# Reshaping a nanobody against a plasmid stabilization protein

The target is a bacterial plasmid stabilization protein: MVEIIYKPSFIDKYNGLEKDLQAEVLEKIELFKNPRNHRHLKVHKLHGRLRGRYSFSINYKYRIVFSYISKNQVRLLSIGDHDVYK

The starting binder is a nanobody, numbered sequentially along its chain: QVQLVESGGGLVQPGRSLRLSCAASGYTISKDLMAWYRQAPGKQRELVASINNNGLTFYADSVKGRFTISRDNGKNTVYLQMNSLKPEDTAVYYCNVPFRDYWGQGTQVTVSS

Folding the sequences together gives this model.
Amino acid sequence: MVEIIYKPSFIDKYNGLEKDLQAEVLEKIELFKNPRNHRHLKVHKLHGRLRGRYSFSINYKYRIVFSYISKNQVRLLSIGDHDVYK
Amino acid sequence: QVQLVESGGGLVQPGRSLRLSCAASGYTISKDLMAWYRQAPGKQRELVASINNNGLTFYADSVKGRFTISRDNGKNTVYLQMNSLKPEDTAVYYCNVPFRDYWGQGTQVTVSS
């Protein structure tokens, strides 16, 4: 299972989301903890400005940006739509 | 040592009510998002309700209007009032601090005639 560390900036982003999206975030984080779900969540490496970071899908529009601390430990950094990549 | 201890589960008839409690020790929950999840046999664990530190609540569609989450920060405790219980509410109910990943052991709720 993947251990998750939450950056304060991630929590602040979460708190600004609409309720239904907040619920989706919590549900997808639970799925993300099991690596067998990573393909379904479209986990992939990011490029450009976010080089060295990864993301996974919340829904068709929103993603979570994260980084690995170790093989089984990640830090959640931010939530956003296409703008999170800019 | 952080512990979340759920209580108040049991066997009840449809249409009845139960109140679940989640007492936290070793950690003060007053500044945290708190949540109730449930898991029925053979199903994924699902979010039931949440309450943030300012008292803003969320409910899953399946429980909206029947369940109420509340918190008493003076008692370091979160509650789930479950009214008009249905057989489909049968599950183990878990208290959780999502952004600390603290979980209780769960309490069984069984709704059956």

All structures and binding outcomes here come from computation, and none has been measured.

## 1. What does F99→L do?

In the starting design, our first template, the binder's F99 sits in the CDR3 loop and rests against the target's Y6, I11, Y14 and L26. With leucine there, predicted affinity falls sharply, and the template stays. The variant cannot be placed reliably on the target. Leucine is hydrophobic too, but it probably lacks the broad, flat face this partly aromatic patch calls for.

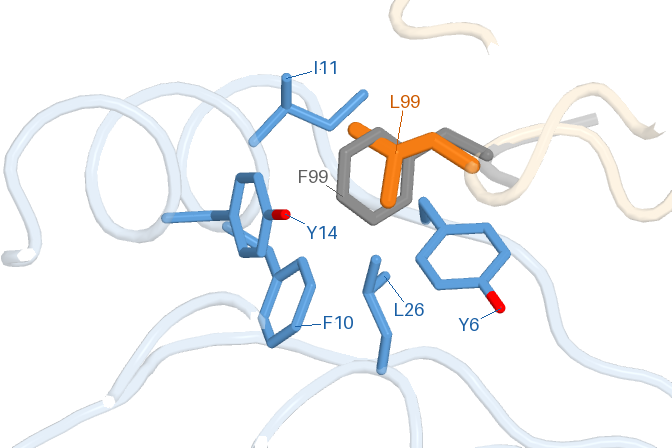
F99→L laid onto the template's pose near target Y6, F10, I11, Y14 and L26, with the old side chain gray, the new one orange and target residues blue. Only one of the repeated predictions is pictured each time, with dashes for its possible hydrogen bonds; the description keeps to bonds found in a majority of the models.

## 2. What if F99→L comes with D101→T?

This step pairs the same leucine with a second CDR3 replacement. The binder's D101 forms a salt bridge with target K33 but also lies near the like-charged E30. The pair ranks far worse and is dropped. No dependable pose emerges, and since F99→L alone does the same, the threonine's effect is hidden.

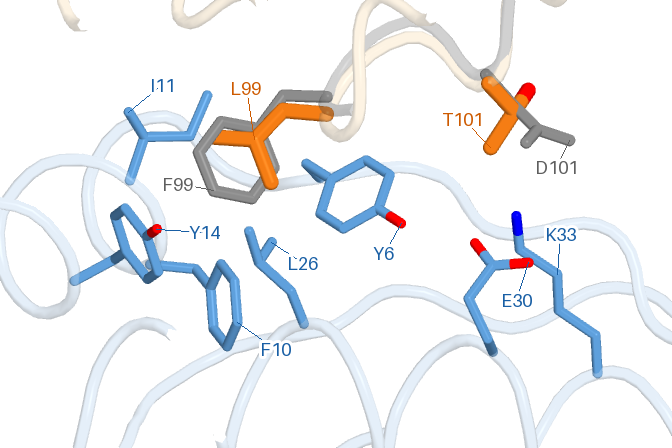
F99→L and D101→T laid onto the template's pose, with target Y6, I11, Y14, E30 and K33.

## 3. How do L33→V and F99→M fare?

The binder's L33, in CDR1, shares the target's Y14 and L26 with F99. Replacing both is predicted to be strongly deleterious, so neither change is kept. The binding mode becomes uncertain. A shorter valine and a flexible methionine may leave the patch poorly covered, though their effects cannot be separated.

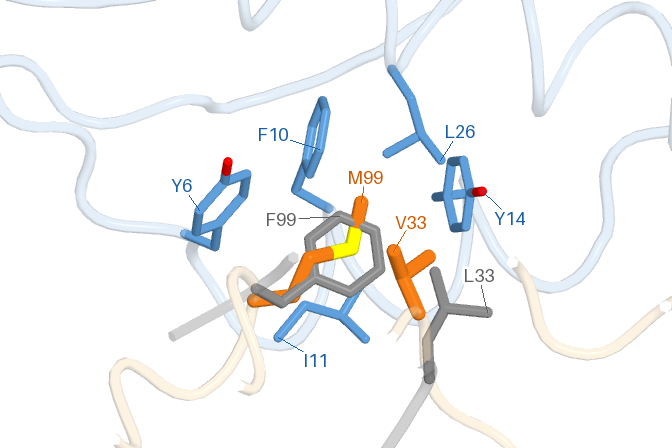
L33→V and F99→M near target Y6, F10, I11, Y14 and L26.

## 4. What about L56→R with F99→L?

The binder's L56, in CDR2, has no steady contact with the target, whereas F99 covers the hydrophobic patch. The predicted effect is strongly negative, and the template is unchanged. Again there is no trustworthy pose. The leucine at 99 could explain this by itself, so we learn little about the arginine.

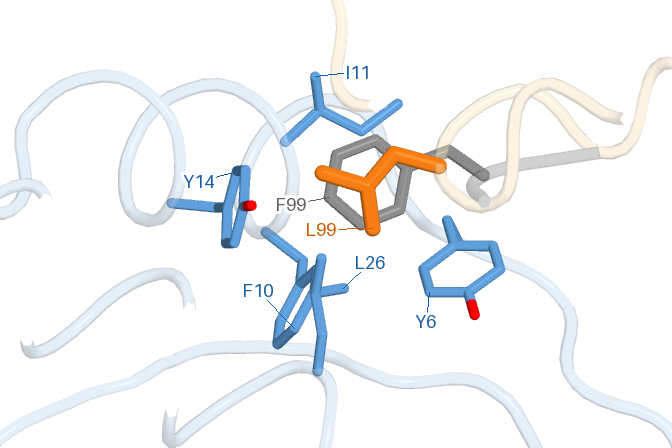
F99→L near target Y6, F10, I11, Y14 and L26.

## 5. What happens with F58→Y and P98→Y?

The binder's F58, in CDR2, lies against target K19 and A23, while P98 in CDR3 only grazes Y6 and L26. Predicted affinity rises, and this variant becomes the template.

The pose shifts. Y58 lies along the target's A23, L26 and E27 and hydrogen-bonds to E27, while Y98 covers L26 and hydrogen-bonds to E30. In the binder's framework, Y37 gains hydrogen bonds to target E30 and K33, and L47 trades A23 for E30. The binder's F99 leaves L26, and its D101 no longer crowds E30. Tyrosine plausibly suits this helix because its ring covers nonpolar surface while its hydroxyl reaches a glutamate, but neither replacement can claim the gain alone.

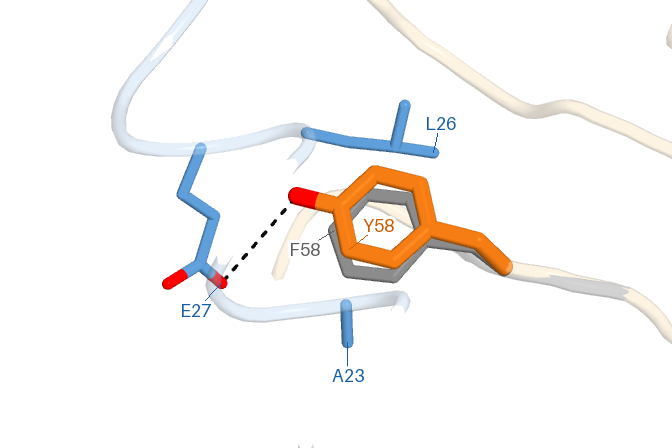
F58→Y near target A23, L26 and E27, with the old binder laid onto the new pose.

## 6. What does F99→I do?

In the new template, the binder's F99 touches target Y6, I11 and Y14. Isoleucine ranks far worse and is set aside. The modelled complex is unreliable, as it was with leucine, which suggests that a branched aliphatic group cannot stand in for the ring.

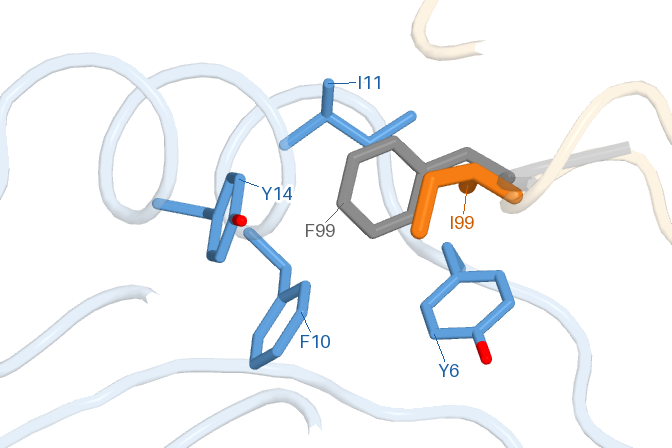
F99→I laid onto the template's pose, with target Y6, F10, I11 and Y14.

## 7. How about Y58→N and F99→E?

These replacements remove the binder's ring against target A23, L26 and E27, its hydrogen bond to E27, and the ring against Y6, I11 and Y14. Predicted affinity falls steeply, and both are discarded. No clear pose remains. Putting a charge on a hydrophobic patch is probably costly, though the asparagine may contribute too.

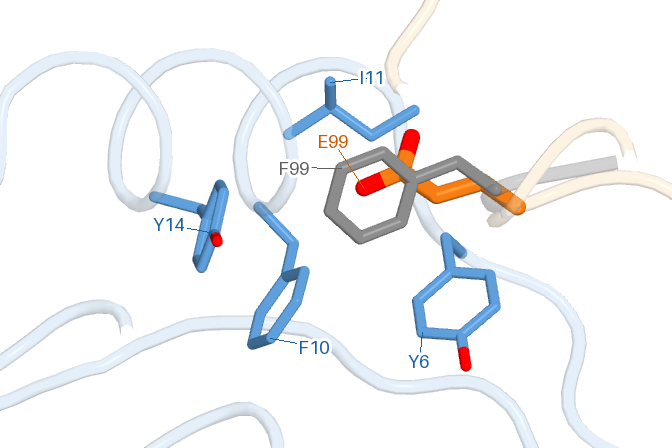
F99→E laid onto the template's pose, with target Y6, F10, I11 and Y14.

## 8. Where does F99→Y lead?

This replacement adds just a hydroxyl to the binder ring that meets target Y6, I11 and Y14. It is predicted to be deleterious, so phenylalanine stays. Y99 keeps Y6 and I11 but loses Y14, while the neighboring Y98 picks up Y6. The hydroxyl finds no hydrogen-bond partner on the target and may push the ring out of place.

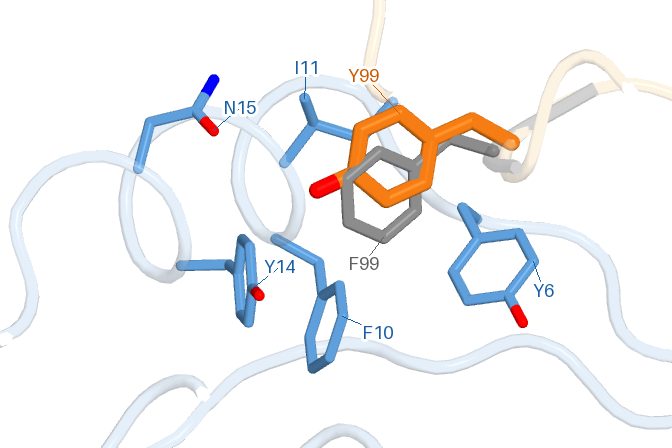
F99→Y near target Y6, F10, I11, Y14 and N15.

## 9. What comes of L56→Q and Y58→R?

The binder's L56 now leans on target K19, and Y58 spans A23, L26 and E27, with a hydrogen bond to E27. The pair is predicted to be neutral and is not adopted.

Q56 still meets K19, but R58 retains only A23. Elsewhere, the binder's N52 gains hydrogen bonds to target Y14 and Q22, and Y98 settles against E30. These gains may offset the losses, so tyrosine is apparently not the only workable choice at 58.

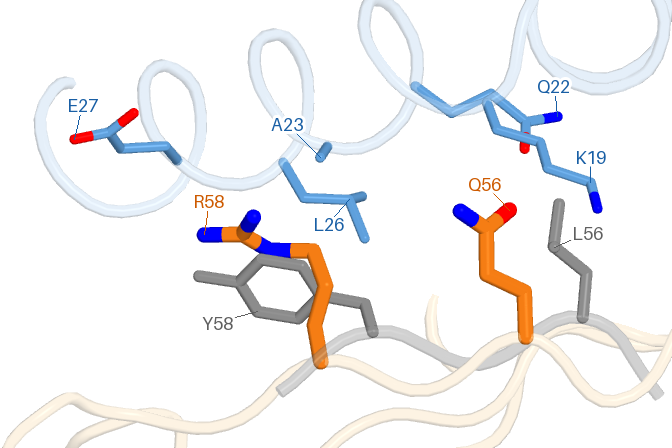
L56→Q and Y58→R near target K19, Q22, A23, L26 and E27.

## 10. How do L33→W and F99→N play out?

The binder's L33 touches target Y14, and F99 touches Y6, I11 and Y14. This step enlarges the first and makes the second small and polar. The variant ranks much worse, leaving the template in place. Its position on the target is unresolved. Losing the ring at 99 is a likely cause, but the tryptophan could also crowd the interface.

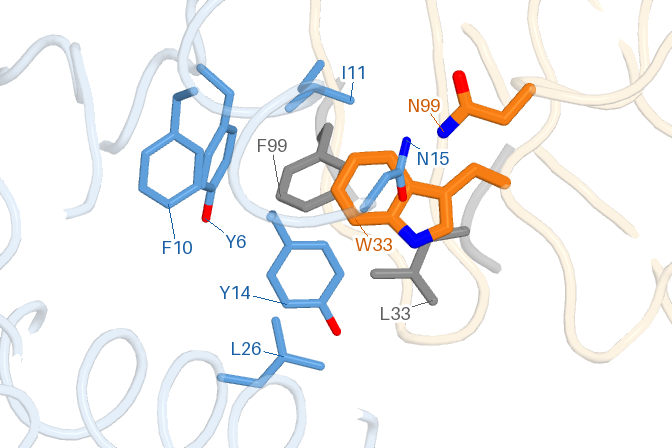
L33→W and F99→N near target Y6, I11, Y14 and L26.

## 11. What do L56→N and D101→N bring?

The binder's L56 rests on target K19, while D101 has no lasting contact in this template. The predicted effect is positive, and both asparagines are carried forward.

N56 stays against K19, N101 hydrogen-bonds to the backbone of target I4, and the binder's Y98 gains contact with Y6. Unlike aspartate, asparagine can donate a hydrogen bond, and it may also suit the polar surroundings of K19 better than leucine does. Which replacement matters more is unknown.

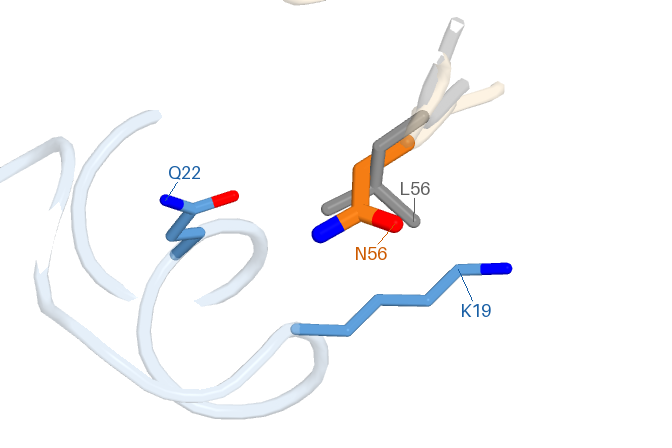
L56→N beside target K19 and Q22.

## 12. What is the effect of Y98→H?

The binder's Y98 lies against target Y6 and L26 and hydrogen-bonds to E30. With histidine, predicted affinity falls, so the tyrosine is retained. H98 only brushes those residues. The smaller ring seems too short to cover the nonpolar surface or reach the glutamate.

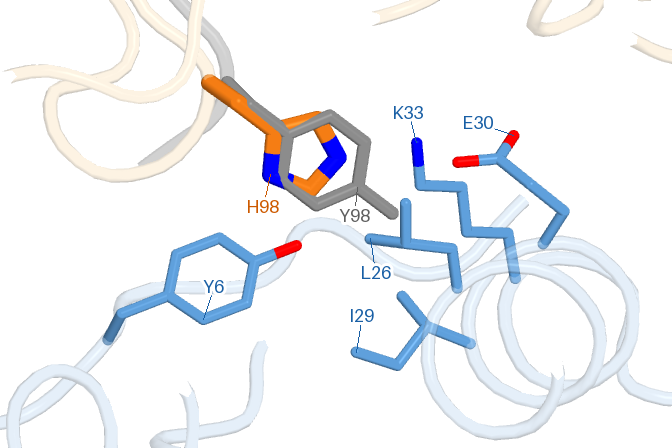
Y98→H near target Y6, L26, I29, E30 and K33.

## 13. And T57→I?

The binder's T57, in CDR2, makes only glancing contact with target K19. Isoleucine ranks about the same, and the template keeps threonine. I57 is just as peripheral, so its extra hydrophobic surface probably has nothing to cover.

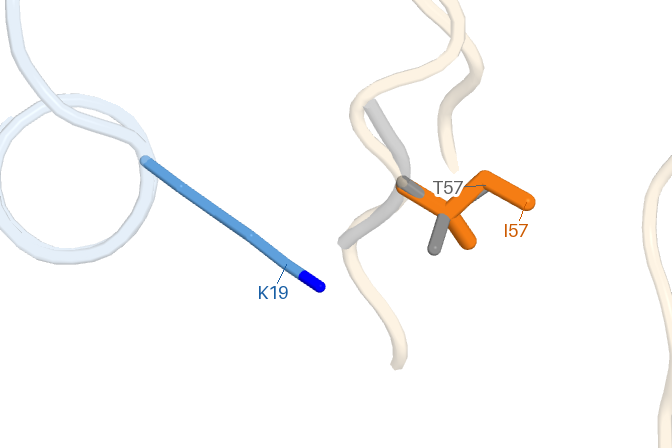
T57→I beside target K19.

## 14. How does Y98→W compare?

Here a larger ring replaces the binder tyrosine that contacts target Y6, L26 and E30. The predicted effect is negative, and Y98 stays.

W98 keeps Y6 and L26 and reaches I29, but the hydrogen bond to E30 disappears. The binder's L33 also loses target L26, although Y58 regains its bond to E27. Taken with the histidine result, this suggests that position 98 benefits from tyrosine's particular shape and hydroxyl.

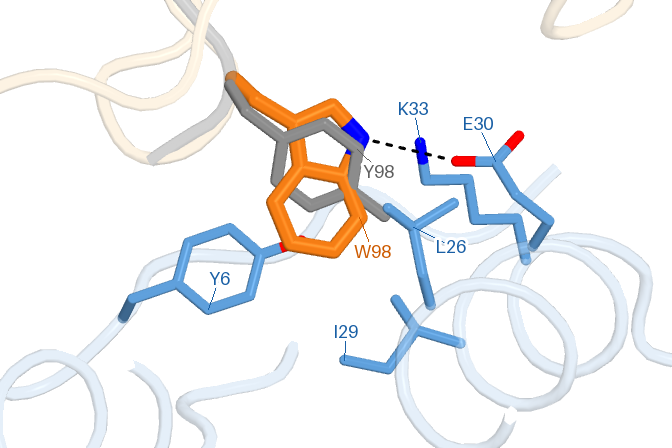
Y98→W near target Y6, L26, I29, E30 and K33.

## 15. What about F99→W?

In the current template, the binder's F99 nestles against target Y6, F10, I11 and Y14. Tryptophan is predicted to be beneficial and joins the template. W99 touches the same residues, so new partners do not explain the gain. Its broader ring system may simply cover the patch more fully.

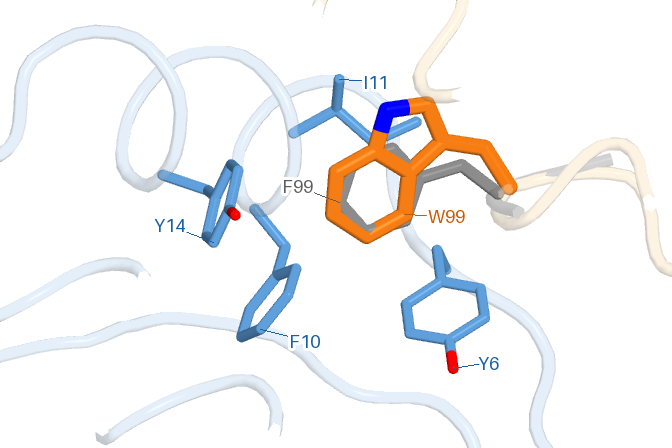
F99→W near target Y6, F10, I11 and Y14.

## 16. What follows from Y58→S and Y98→L?

The binder's Y58 covers target A23, L26 and E27, while Y98 covers Y6 and L26 and bonds to E30. Predicted affinity drops a long way, and the pair is rejected.

S58 scarcely reaches A23, and L98 keeps only Y6. The binder's N52 and N56 lose hydrogen bonds that they make to target N15 and Q22 in the template. Its Q44 gains contact with target M1, and N101 recovers the I4 backbone bond, but these apparently cannot make up for the loosened hold on the helix around L26.

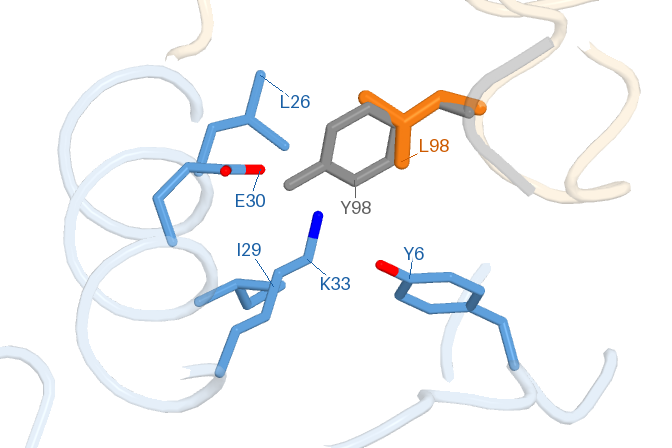
Y98→L near target Y6, L26, I29, E30 and K33.

## 17. How do N53→Q and W99→Y do together?

The binder's N53, in CDR2, has no regular partner, while W99 covers target Y6, F10, I11 and Y14. This variant ranks far worse and goes no further.

Q53 just skims target N15, Y99 loses F10 and Y14, and the binder's N56 loses its bond to Q22. Given step 8, the tyrosine is the likelier cause, though it is not isolated here.

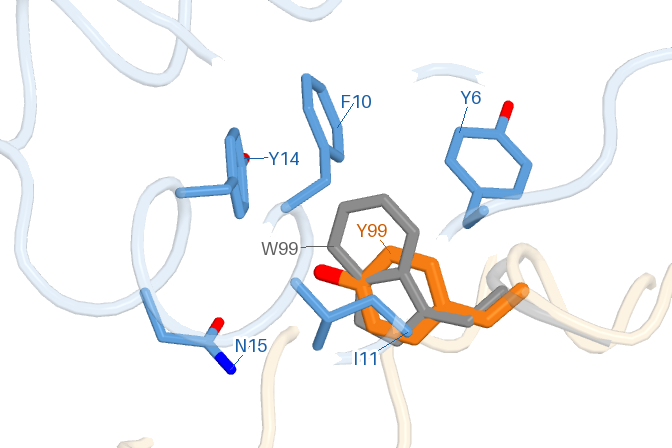
W99→Y near target Y6, F10, I11, Y14 and N15.

## 18. What if Y58→D joins Y98→N?

Both binder tyrosines lie on target L26, with Y58 also meeting A23 and E27, and Y98 meeting Y6 and E30. The pair is predicted to be highly deleterious, and the template stands. No convincing pose is found. Short polar side chains probably leave L26 uncovered, and the aspartate may also be repelled by E27.

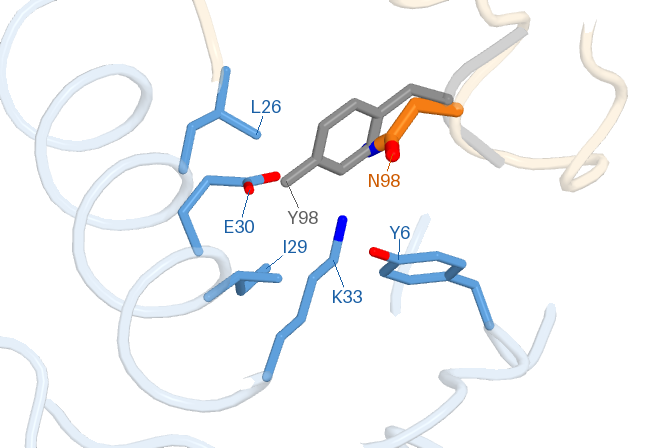
Y98→N near target Y6, L26, I29, E30 and K33.

## 19. What does S50→G do?

The binder's S50, in CDR2, lightly touches target L26. Predicted affinity is essentially unchanged with glycine, so serine stays. G50 makes no consistent contact, suggesting that the serine side chain contributes little.

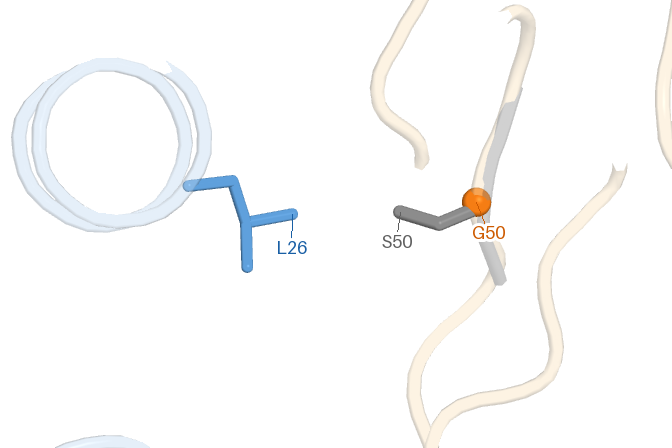
S50→G beside target L26.

## What this target wants from a binder

The best design is the template from step 15, which carries L56→N, F58→Y, P98→Y, F99→W and D101→N. It ranks far better than the start, and its interface is predicted with confidence.

Its sequence is: QVQLVESGGGLVQPGRSLRLSCAASGYTISKDLMAWYRQAPGKQRELVASINNNGNTYYADSVKGRFTISRDNGKNTVYLQMNSLKPEDTAVYYCNVYWRNYWGQGTQVTVSS

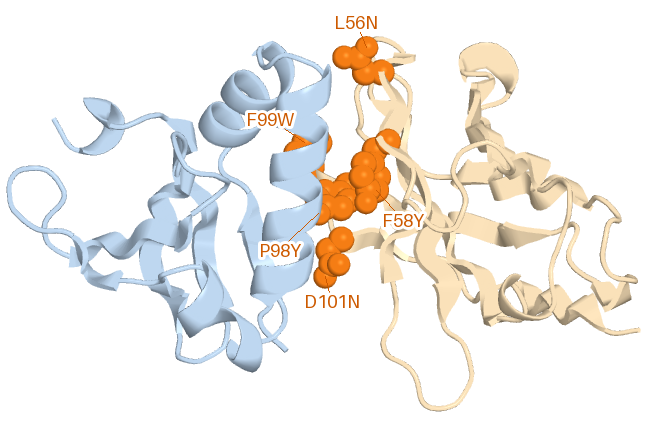
The final complex, with the target pale blue, the binder pale orange and side chains that differ from the start as orange spheres.

The predictions favor a large, mostly nonpolar aromatic at binder position 99, against the target's Y6, F10, I11 and Y14. Tryptophan does best, followed by phenylalanine. Tyrosine ranks lower, and every variant without a ring there loses a reliable pose.

At binder position 98 they favor tyrosine, which covers target Y6 and L26 and bonds to E30, over both histidine and tryptophan. Tyrosine also suits position 58, along A23, L26 and E27, although arginine is tolerated there alongside L56→Q.

Around this core, the binder's L33 and L47 add hydrophobic contact with target L26, and Y37 bonds to E30 and K33. Neutral amides fit the rim, where the binder's N52 and N56 bond to target N15 and Q22. N101 was favored together with N56, but its backbone bond comes and goes. The replacements tried at 50 and 57 make little predicted difference.

Above all, the predictions argue against giving up the ring at 99 or shrinking the side chains at 58 and 98 together.